# Fitting an antibody to a charged helical surface of cobalamin adenosyltransferase

This site on bacterial cobalamin adenosyltransferase posed a problem of mixed chemistry. Its helices placed lysine and arginine near acidic side chains and small hydrophobic ones, so a binder had to cover nonpolar surface without stranding charges away from water. All structures and binding outcomes here were computed, and none was tested experimentally.

Target sequence: MVMNMDTAKKIIKAAIRHAQENDTLCSVAIVDERGFLVALHRMDRAPIPTVDIARDKAWTAATFRMPSSDIGKFGDPATPGFGFNTQNWNDRLTTIPGGLPIKDGDDIIGGIGVSGGMPEEDVAVCEAALADVTDLC

Starting antibody Fv: VH: EVQLVQSGAEVKKPGESLKISCKGSGYDDDDVMIGWVRQMPGKGLEWMGIIDIDDSDSRYSPSFQGQVTISADKSITTAYLQWSSLKASDTAMYYCARDRDTGIFTYAYWGQGTLVTVSS VL: DIVMTQTPLSSPVTLGQPASISCRSSQSLKLRGLGNRLSWLQQRPGQPPRLLIYKASNRLSGVPDRFSGSGAGTDFTLKISRVEAEDVGVYYCMQYLKYPYTFGGGTKVEIK

Computed backbone of the complex, before any changes:
Amino acid sequence: MVMNMDTAKKIIKAAIRHAQENDTLCSVAIVDERGFLVALHRMDRAPIPTVDIARDKAWTAATFRMPSSDIGKFGDPATPGFGFNTQNWNDRLTTIPGGLPIKDGDDIIGGIGVSGGMPEEDVAVCEAALADVTDLC
Amino acid sequence: EVQLVQSGAEVKKPGESLKISCKGSGYDDDDVMIGWVRQMPGKGLEWMGIIDIDDSDSRYSPSFQGQVTISADKSITTAYLQWSSLKASDTAMYYCARDRDTGIFTYAYWGQGTLVTVSS
Amino acid sequence: DIVMTQTPLSSPVTLGQPASISCRSSQSLKLRGLGNRLSWLQQRPGQPPRLLIYKASNRLSGVPDRFSGSGAGTDFTLKISRVEAEDVGVYYCMQYLKYPYTFGGGTKVEIK
């Protein structure tokens, strides 16, 4: 399938529910497979920087087809592509955990980014939101 | 305060259709998800499925997929559970339940139950 | 599907004494960073279920503090510190980690 507004709204709703259960104020962003923003939700009183951070996490995950934290591996001299994550060649690249690719089977259809909690909490919100939204409804 | 009010008890014959309702009130309308739970006489609880009232997106337990229809009417904040052809084995108490408005996303609110009796 | 196993099936208890109910899941209910997706329900005779505990250990407002939940991962416990007559009923654990949500088989608490 292809990312669209209806799917993005469902994923965001699920993410916000999980963040609320843990009393976490966050921003959630959804991008399509080319990294263009489809939807973003900032919870009331979520820290202002979380908007841009969530968008950047989503963009990074979608365009690199991997969790945003995995870009950090390019800071290891033993990893092919060493140094890639340390260059400021793109304003939206981030190595902060909390961005995941959105998959339909083997296809990447977009990315999700969550910012507002601890890094592991942001990742868990992404994971929980994607697990709640399946293509079988 | 949140309330879930279910339609009244039903006595039916095998093969008849039935639609029972769960009307919610006292909450924010934007994030209402209603689950349906069956309790057969003398038995435990069984999750049947869930529906998002806002967009009618539904999910069924595999055991109930194709056996019932879960639907909603957003304008009156009501969820429905429907059978096209009842069986005697559908005799049970049916509960609706929903999550809390804030901070709790498991079944904090329950309807009073609808007893469905199917007998020839 | 996540299988929920409750023990004991029946817990007759002397009034004022503690009761302990165990629930085990076939897979971990822990969401890393977000806690355990396990709830405890009480069903008094002739009544609908009532939520007592969510996230394994969080007591719902209005639930007496004699009820406490503990555990993590796959093993969970509901304790009633001093059973009262109004606590008679059937208790269920429910996982809400992923669909389909599933219940334990229930534990009947009764006064002997």

Numbering is sequential along each chain. Binder residues carry HC (heavy chain) or LC (light chain), and all others belong to the target.

In the starting model, HC D52 and HC D54 formed salt bridges with K13, HC D57 with K10, and HC D99 with R17. LC R37 paired with E21, while LC L34 rested against N22, A124 and V125. Each variant was built on the best design so far, called the baseline.

## HC M to K at position 33 and F to Y at 105; LC L to T at 34 and K to Y at 55

This variant was predicted to bind far less tightly than the baseline. HC M33 and HC F105 had leaned on R17, LC K55 on E21, and LC L34 on A124 and V125. Shrinking that leucine may have cost hydrophobic contact, but no reliable pose emerged to separate the four effects.

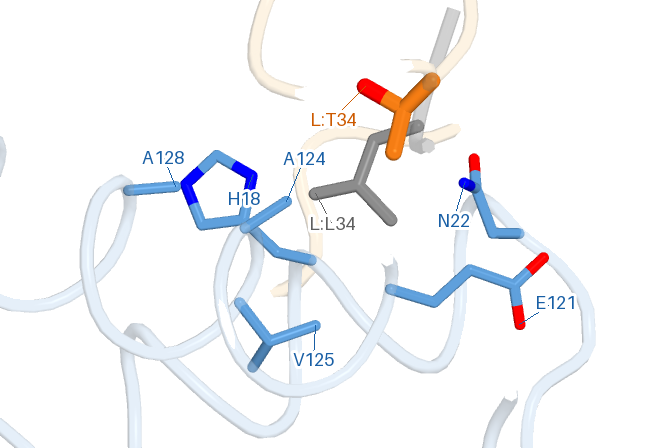
LC L to T at position 34, overlaid on the baseline pose, with the old side chain gray, the new orange, and target residues including N22, A124 and V125 blue. Dashes in these pictures mark polar contacts in a single prediction; the description keeps to bonds found in a majority of the models.

## HC R to L at position 59, G to R at 103 and F to W at 105; LC L to E at 31

With these mutations, predicted affinity fell sharply. HC R59 had hydrogen-bonded to T134 and the D132 backbone, which a leucine side chain cannot do, and LC L31 had covered nonpolar A128, an unpromising partner for glutamate. The variant could not be placed confidently, leaving both explanations tentative.

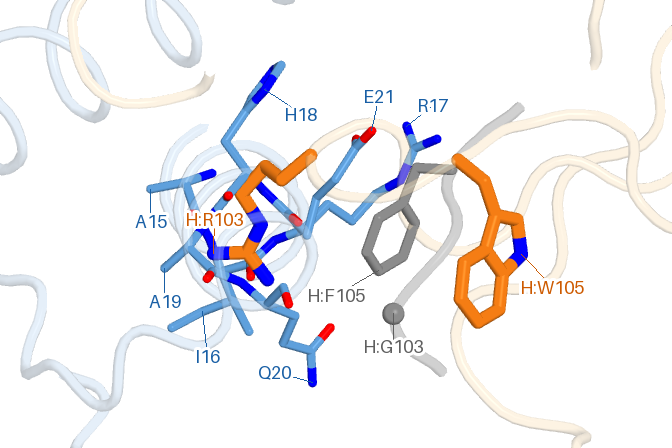
HC G to R at position 103 and F to W at 105, overlaid on the baseline pose near R17, H18 and E21.

## LC G to V at position 33

Affinity appeared higher in the model, and this variant became the baseline. The glycine in CDR-L1 had only grazed N22 and E121. Valine packed against E120, E121 and A124, and neighboring LC L34 gained contact with H18. The added nonpolar bulk probably suited both the alanine and the methylene groups of the glutamates: even charged residues offer carbon to pack against.

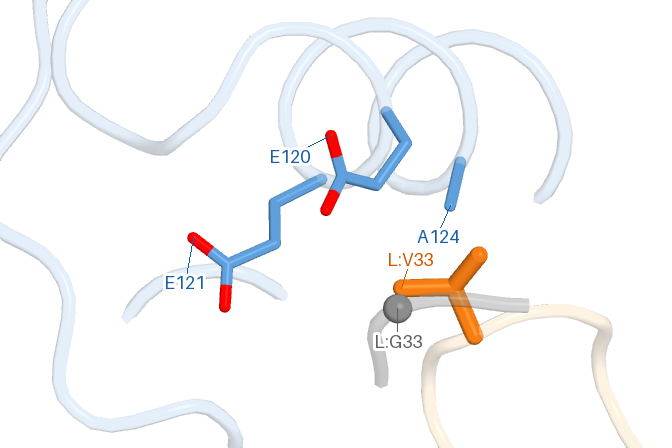
LC G to V at position 33, beside E120, E121 and A124.

## HC D to L at position 52 and D to T at 99

This variant was expected to bind much more weakly than the baseline. The two aspartates had formed salt bridges with K13 and R17, respectively. No dependable pose was found, perhaps because the neutral replacements removed two electrostatic anchors at once.

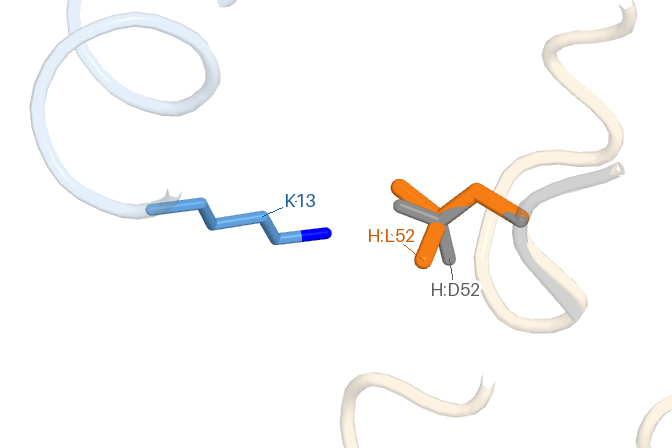
HC D to L at position 52, overlaid on the baseline pose near K13.

## HC D to Y at position 57, D to E at 99 and F to Y at 105; LC Y to F at 99

These mutations left predicted affinity about level, and the baseline was kept. HC Y57 packed against K10 in place of a salt bridge, HC E99 sat near like-charged D132 instead of pairing with R17, and HC Y105 made no lasting contact. The pose shifted, however, with LC F99 reaching D132 and HC R100 pairing with E21, so gains may have offset losses.

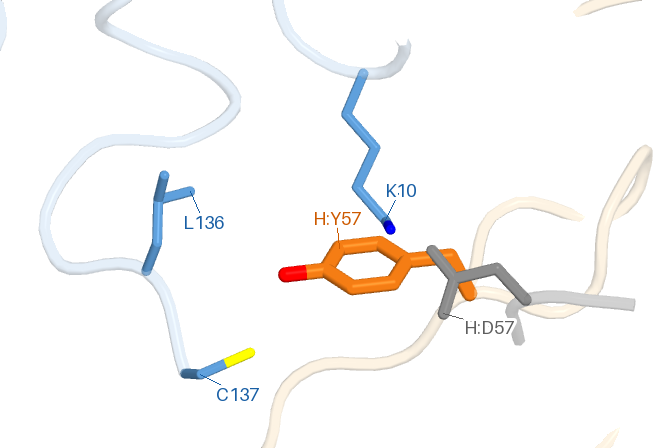
HC D to Y at position 57, with K10, L136 and C137.

## HC D to E at position 52, D to Y at 54 and G to Y at 103; LC L to F at 34

Computed affinity appeared far lower than the baseline's. HC D52 had paired with K13 and LC L34 had covered A124 and V125, while the other two positions had only skimmed the target. Every replacement was larger, so crowding was plausible, but there was no trustworthy pose to confirm it.

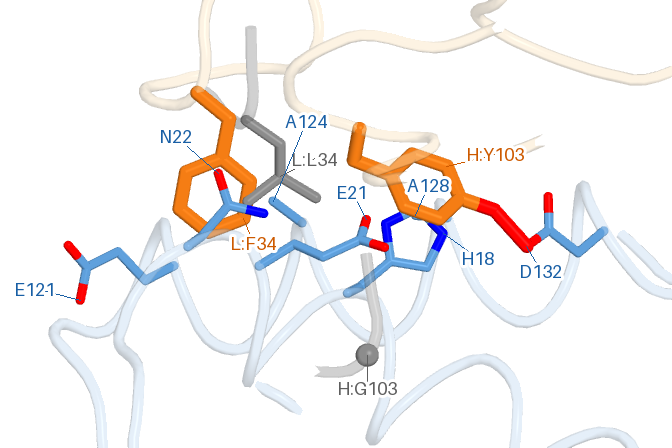
LC L to F at position 34 and HC G to Y at 103, with H18, E21, N22 and A124.

## LC L to Y at position 31 and L to V at 34

This variant was predicted to hold the target far less tightly. LC L31 had brushed H18 and A128, whereas LC L34 had nestled among H18, N22, A124 and V125. Shorter valine may have underfilled that patch, or tyrosine may have crowded it; the new pose was too uncertain to tell.

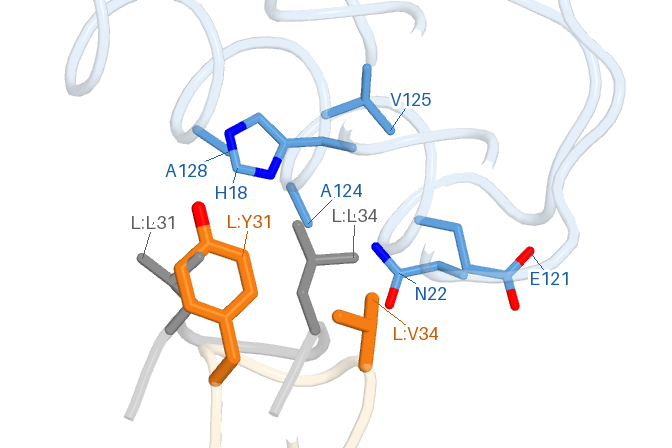
LC L to Y at position 31 and L to V at 34, with H18, A124, V125 and A128.

## HC M to R at position 33, T to N at 102 and F to L at 105; LC L to F at 34

Through these mutations, predicted affinity rose, and all four entered the baseline. HC L105 kept contact with R17 and H18 while adding packing and a backbone hydrogen bond with E21. LC F34 still covered N22, A124 and V125, and exchanged H18 for E121. HC R33 lay against R17 despite their like charges, possibly eased by a new salt bridge from HC D31 to R17. HC N102 stayed peripheral. No single mutation could claim the gain.

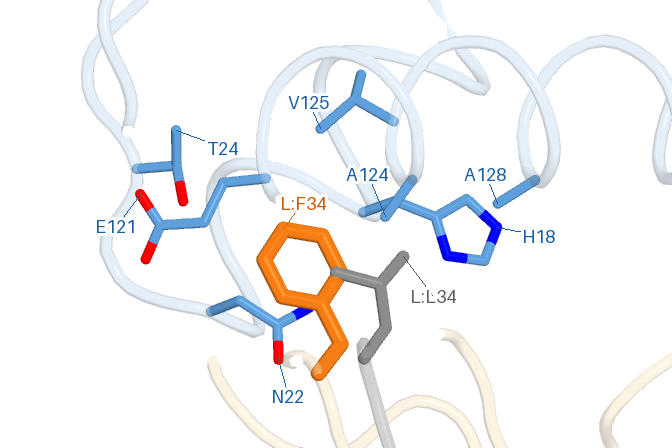
LC L to F at position 34, among N22, E121, A124 and V125.

## HC D to G at position 52, D to M at 54 and L to I at 105; LC F to A at 34

Modelled affinity seemed far below the baseline's, and no convincing pose emerged. Both aspartates had paired with K13, and HC L105 had lain along R17, H18 and E21. Removing those charges together with the ring over A124 and V125 probably weakened the grip of both chains.

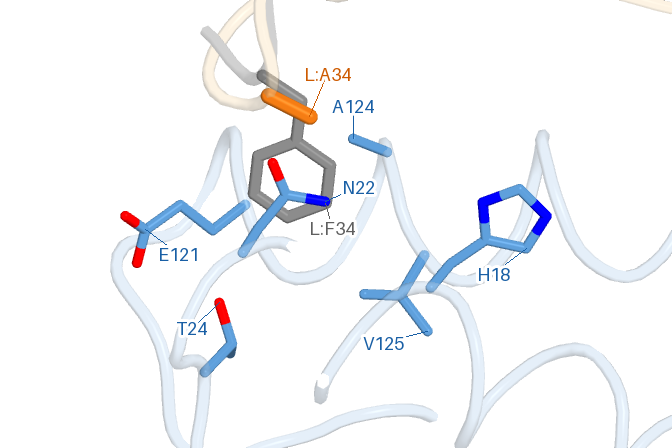
LC F to A at position 34, overlaid on the baseline pose near N22, A124 and V125.

## HC D to T at position 101; LC V to A at 33

This variant was expected to bind about as well as the baseline and was not kept. HC position 101 made no stable contact either way. LC A33 only grazed E120 and E121, where valine had packed, while HC R100 gained a hydrogen bond to Q20. Either that bond compensated or valine's full bulk was unnecessary here.

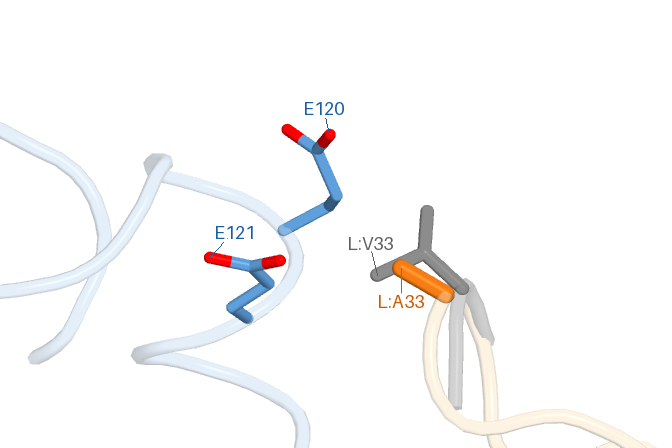
LC V to A at position 33, beside E120 and E121.

## HC D to W at position 52, R to K at 59 and D to Q at 101; LC F to Q at 34

These mutations sent predicted affinity steeply down. Tryptophan could not reproduce the K13 salt bridge, lysine offered fewer donors than arginine for T134 and the V133 backbone, and polar glutamine probably suited A124 and V125 poorly. Without a reliable pose, these remained inferences.

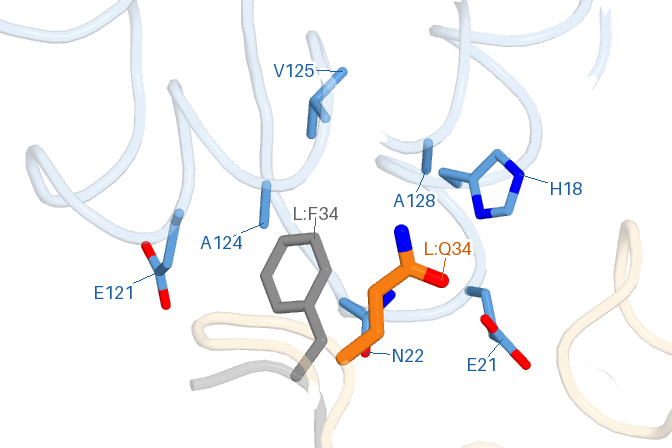
LC F to Q at position 34, overlaid on the baseline pose near N22, A124 and V125.

## HC D to G at position 101 and N to P at 102; LC R to Y at 37 and A to E at 56

Computed affinity appeared higher, making this the new baseline. HC P102 settled against Q20, which asparagine had scarcely reached, and LC Y37 traded arginine's E21 salt bridge for a hydrogen bond to N22. The other two positions made no steady contact before or after. Glycine and proline may have reshaped CDR-H3 favorably, but the contacts alone did not explain the gain.

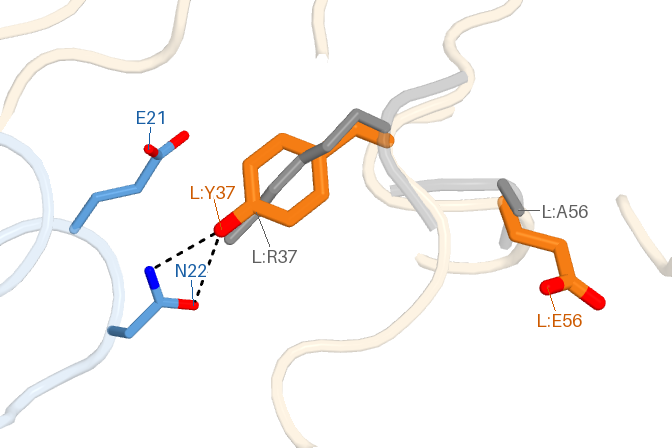
LC R to Y at position 37 and A to E at 56, with E21 and N22.

## LC K to T at position 55 and Y to L at 96

This variant was predicted to bind far more weakly. LC K55 had hydrogen-bonded to N22 and LC Y96 had lightly touched E21; neither replacement engaged the target. Losing these long polar side chains apparently outweighed gains elsewhere, including a salt bridge from HC R33 to D132.

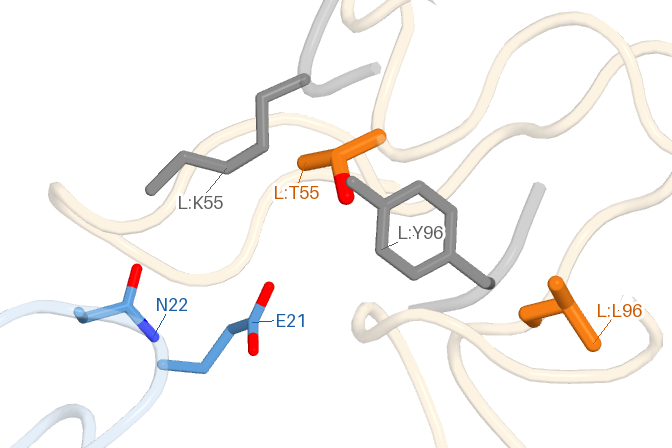
LC K to T at position 55 and Y to L at 96, with E21 and N22.

## HC D to R at position 31 and P to T at 102; LC R to W at 32 and F to L at 34

With these mutations, modelled affinity dropped greatly, and the pose became uncertain. HC D31 had paired with R17, and LC R32 with E120 and E127. Reversing one charge and removing the other were likely causes, although altered packing at Q20 and around A124 could have contributed.

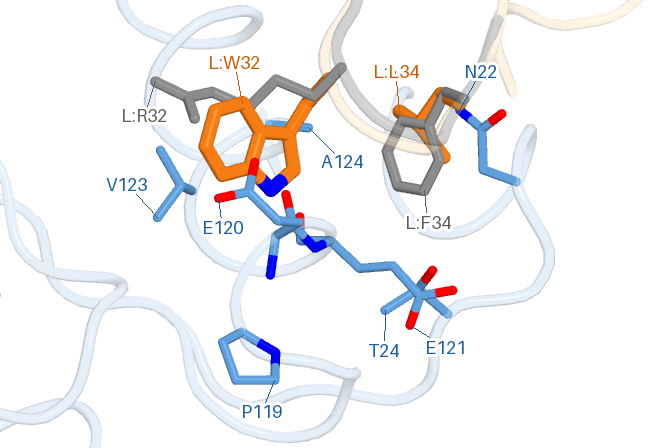
LC R to W at position 32 and F to L at 34, overlaid on the baseline pose near E120, V123 and A124.

## HC I to F at position 104; LC Y to R at 99

Predicted affinity came out higher, and both mutations were kept. Where isoleucine had made no lasting contact, HC F104 packed against E21 and formed a backbone hydrogen bond with it. LC R99 replaced tyrosine's packing on D132 with hydrogen bonds to the A131 and D132 backbone, whose carbonyls near a helix end probably suited arginine. The pose also shifted: HC D29 paired with R17, and HC D30 gained a K13 salt bridge as HC D52 lost its own.

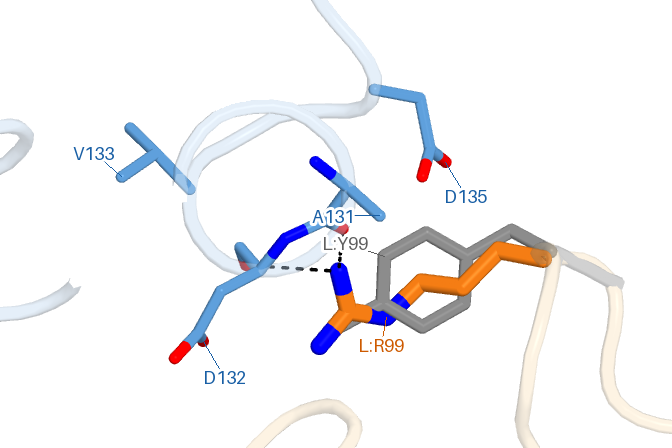
LC Y to R at position 99, near A131 and D132, with the previous binder overlaid on the new pose.

## The final design

That last variant was the best overall, predicted to bind far better than the starting antibody.

Final sequence: VH: EVQLVQSGAEVKKPGESLKISCKGSGYDDDDVRIGWVRQMPGKGLEWMGIIDIDDSDSRYSPSFQGQVTISADKSITTAYLQWSSLKASDTAMYYCARDRGPGFLTYAYWGQGTLVTVSS VL: DIVMTQTPLSSPVTLGQPASISCRSSQSLKLRVFGNYLSWLQQRPGQPPRLLIYKESNRLSGVPDRFSGSGAGTDFTLKISRVEAEDVGVYYCMQYLKRPYTFGGGTKVEIK

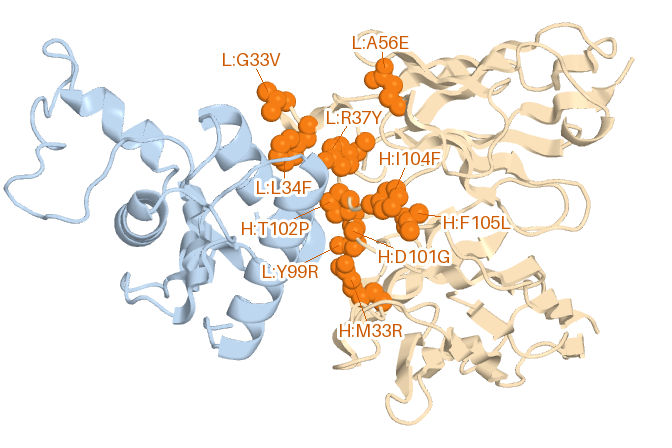
The final complex, with the target pale blue, the binder pale orange and side chains differing from the start as orange spheres.

## What this target wanted

The predictions favored hydrophobic cover from CDR-L1 around E121, A124 and V125. That meant a large nonpolar residue at LC 34 and a small one at LC 33, where valine gave the only gain traced to a single mutation.

They also favored matched charges: aspartates at HC 29, 30, 31 and 55 facing K10, K13 and R17, and arginines at LC 32, HC 33 and HC 59 facing the acids from E120 to D135. HC P102 and HC F104 supplied packing, while LC K55 and LC R99 donated hydrogen bonds.

The predictions disfavored small or polar residues at LC 34, removing several salt bridges together, and shortening LC K55 and LC Y96 at once. Every replacement of HC D52 also accompanied a large predicted loss, although its salt bridge was absent from the final pose. These warnings all came from combined mutations, so they applied most firmly to the combinations tried.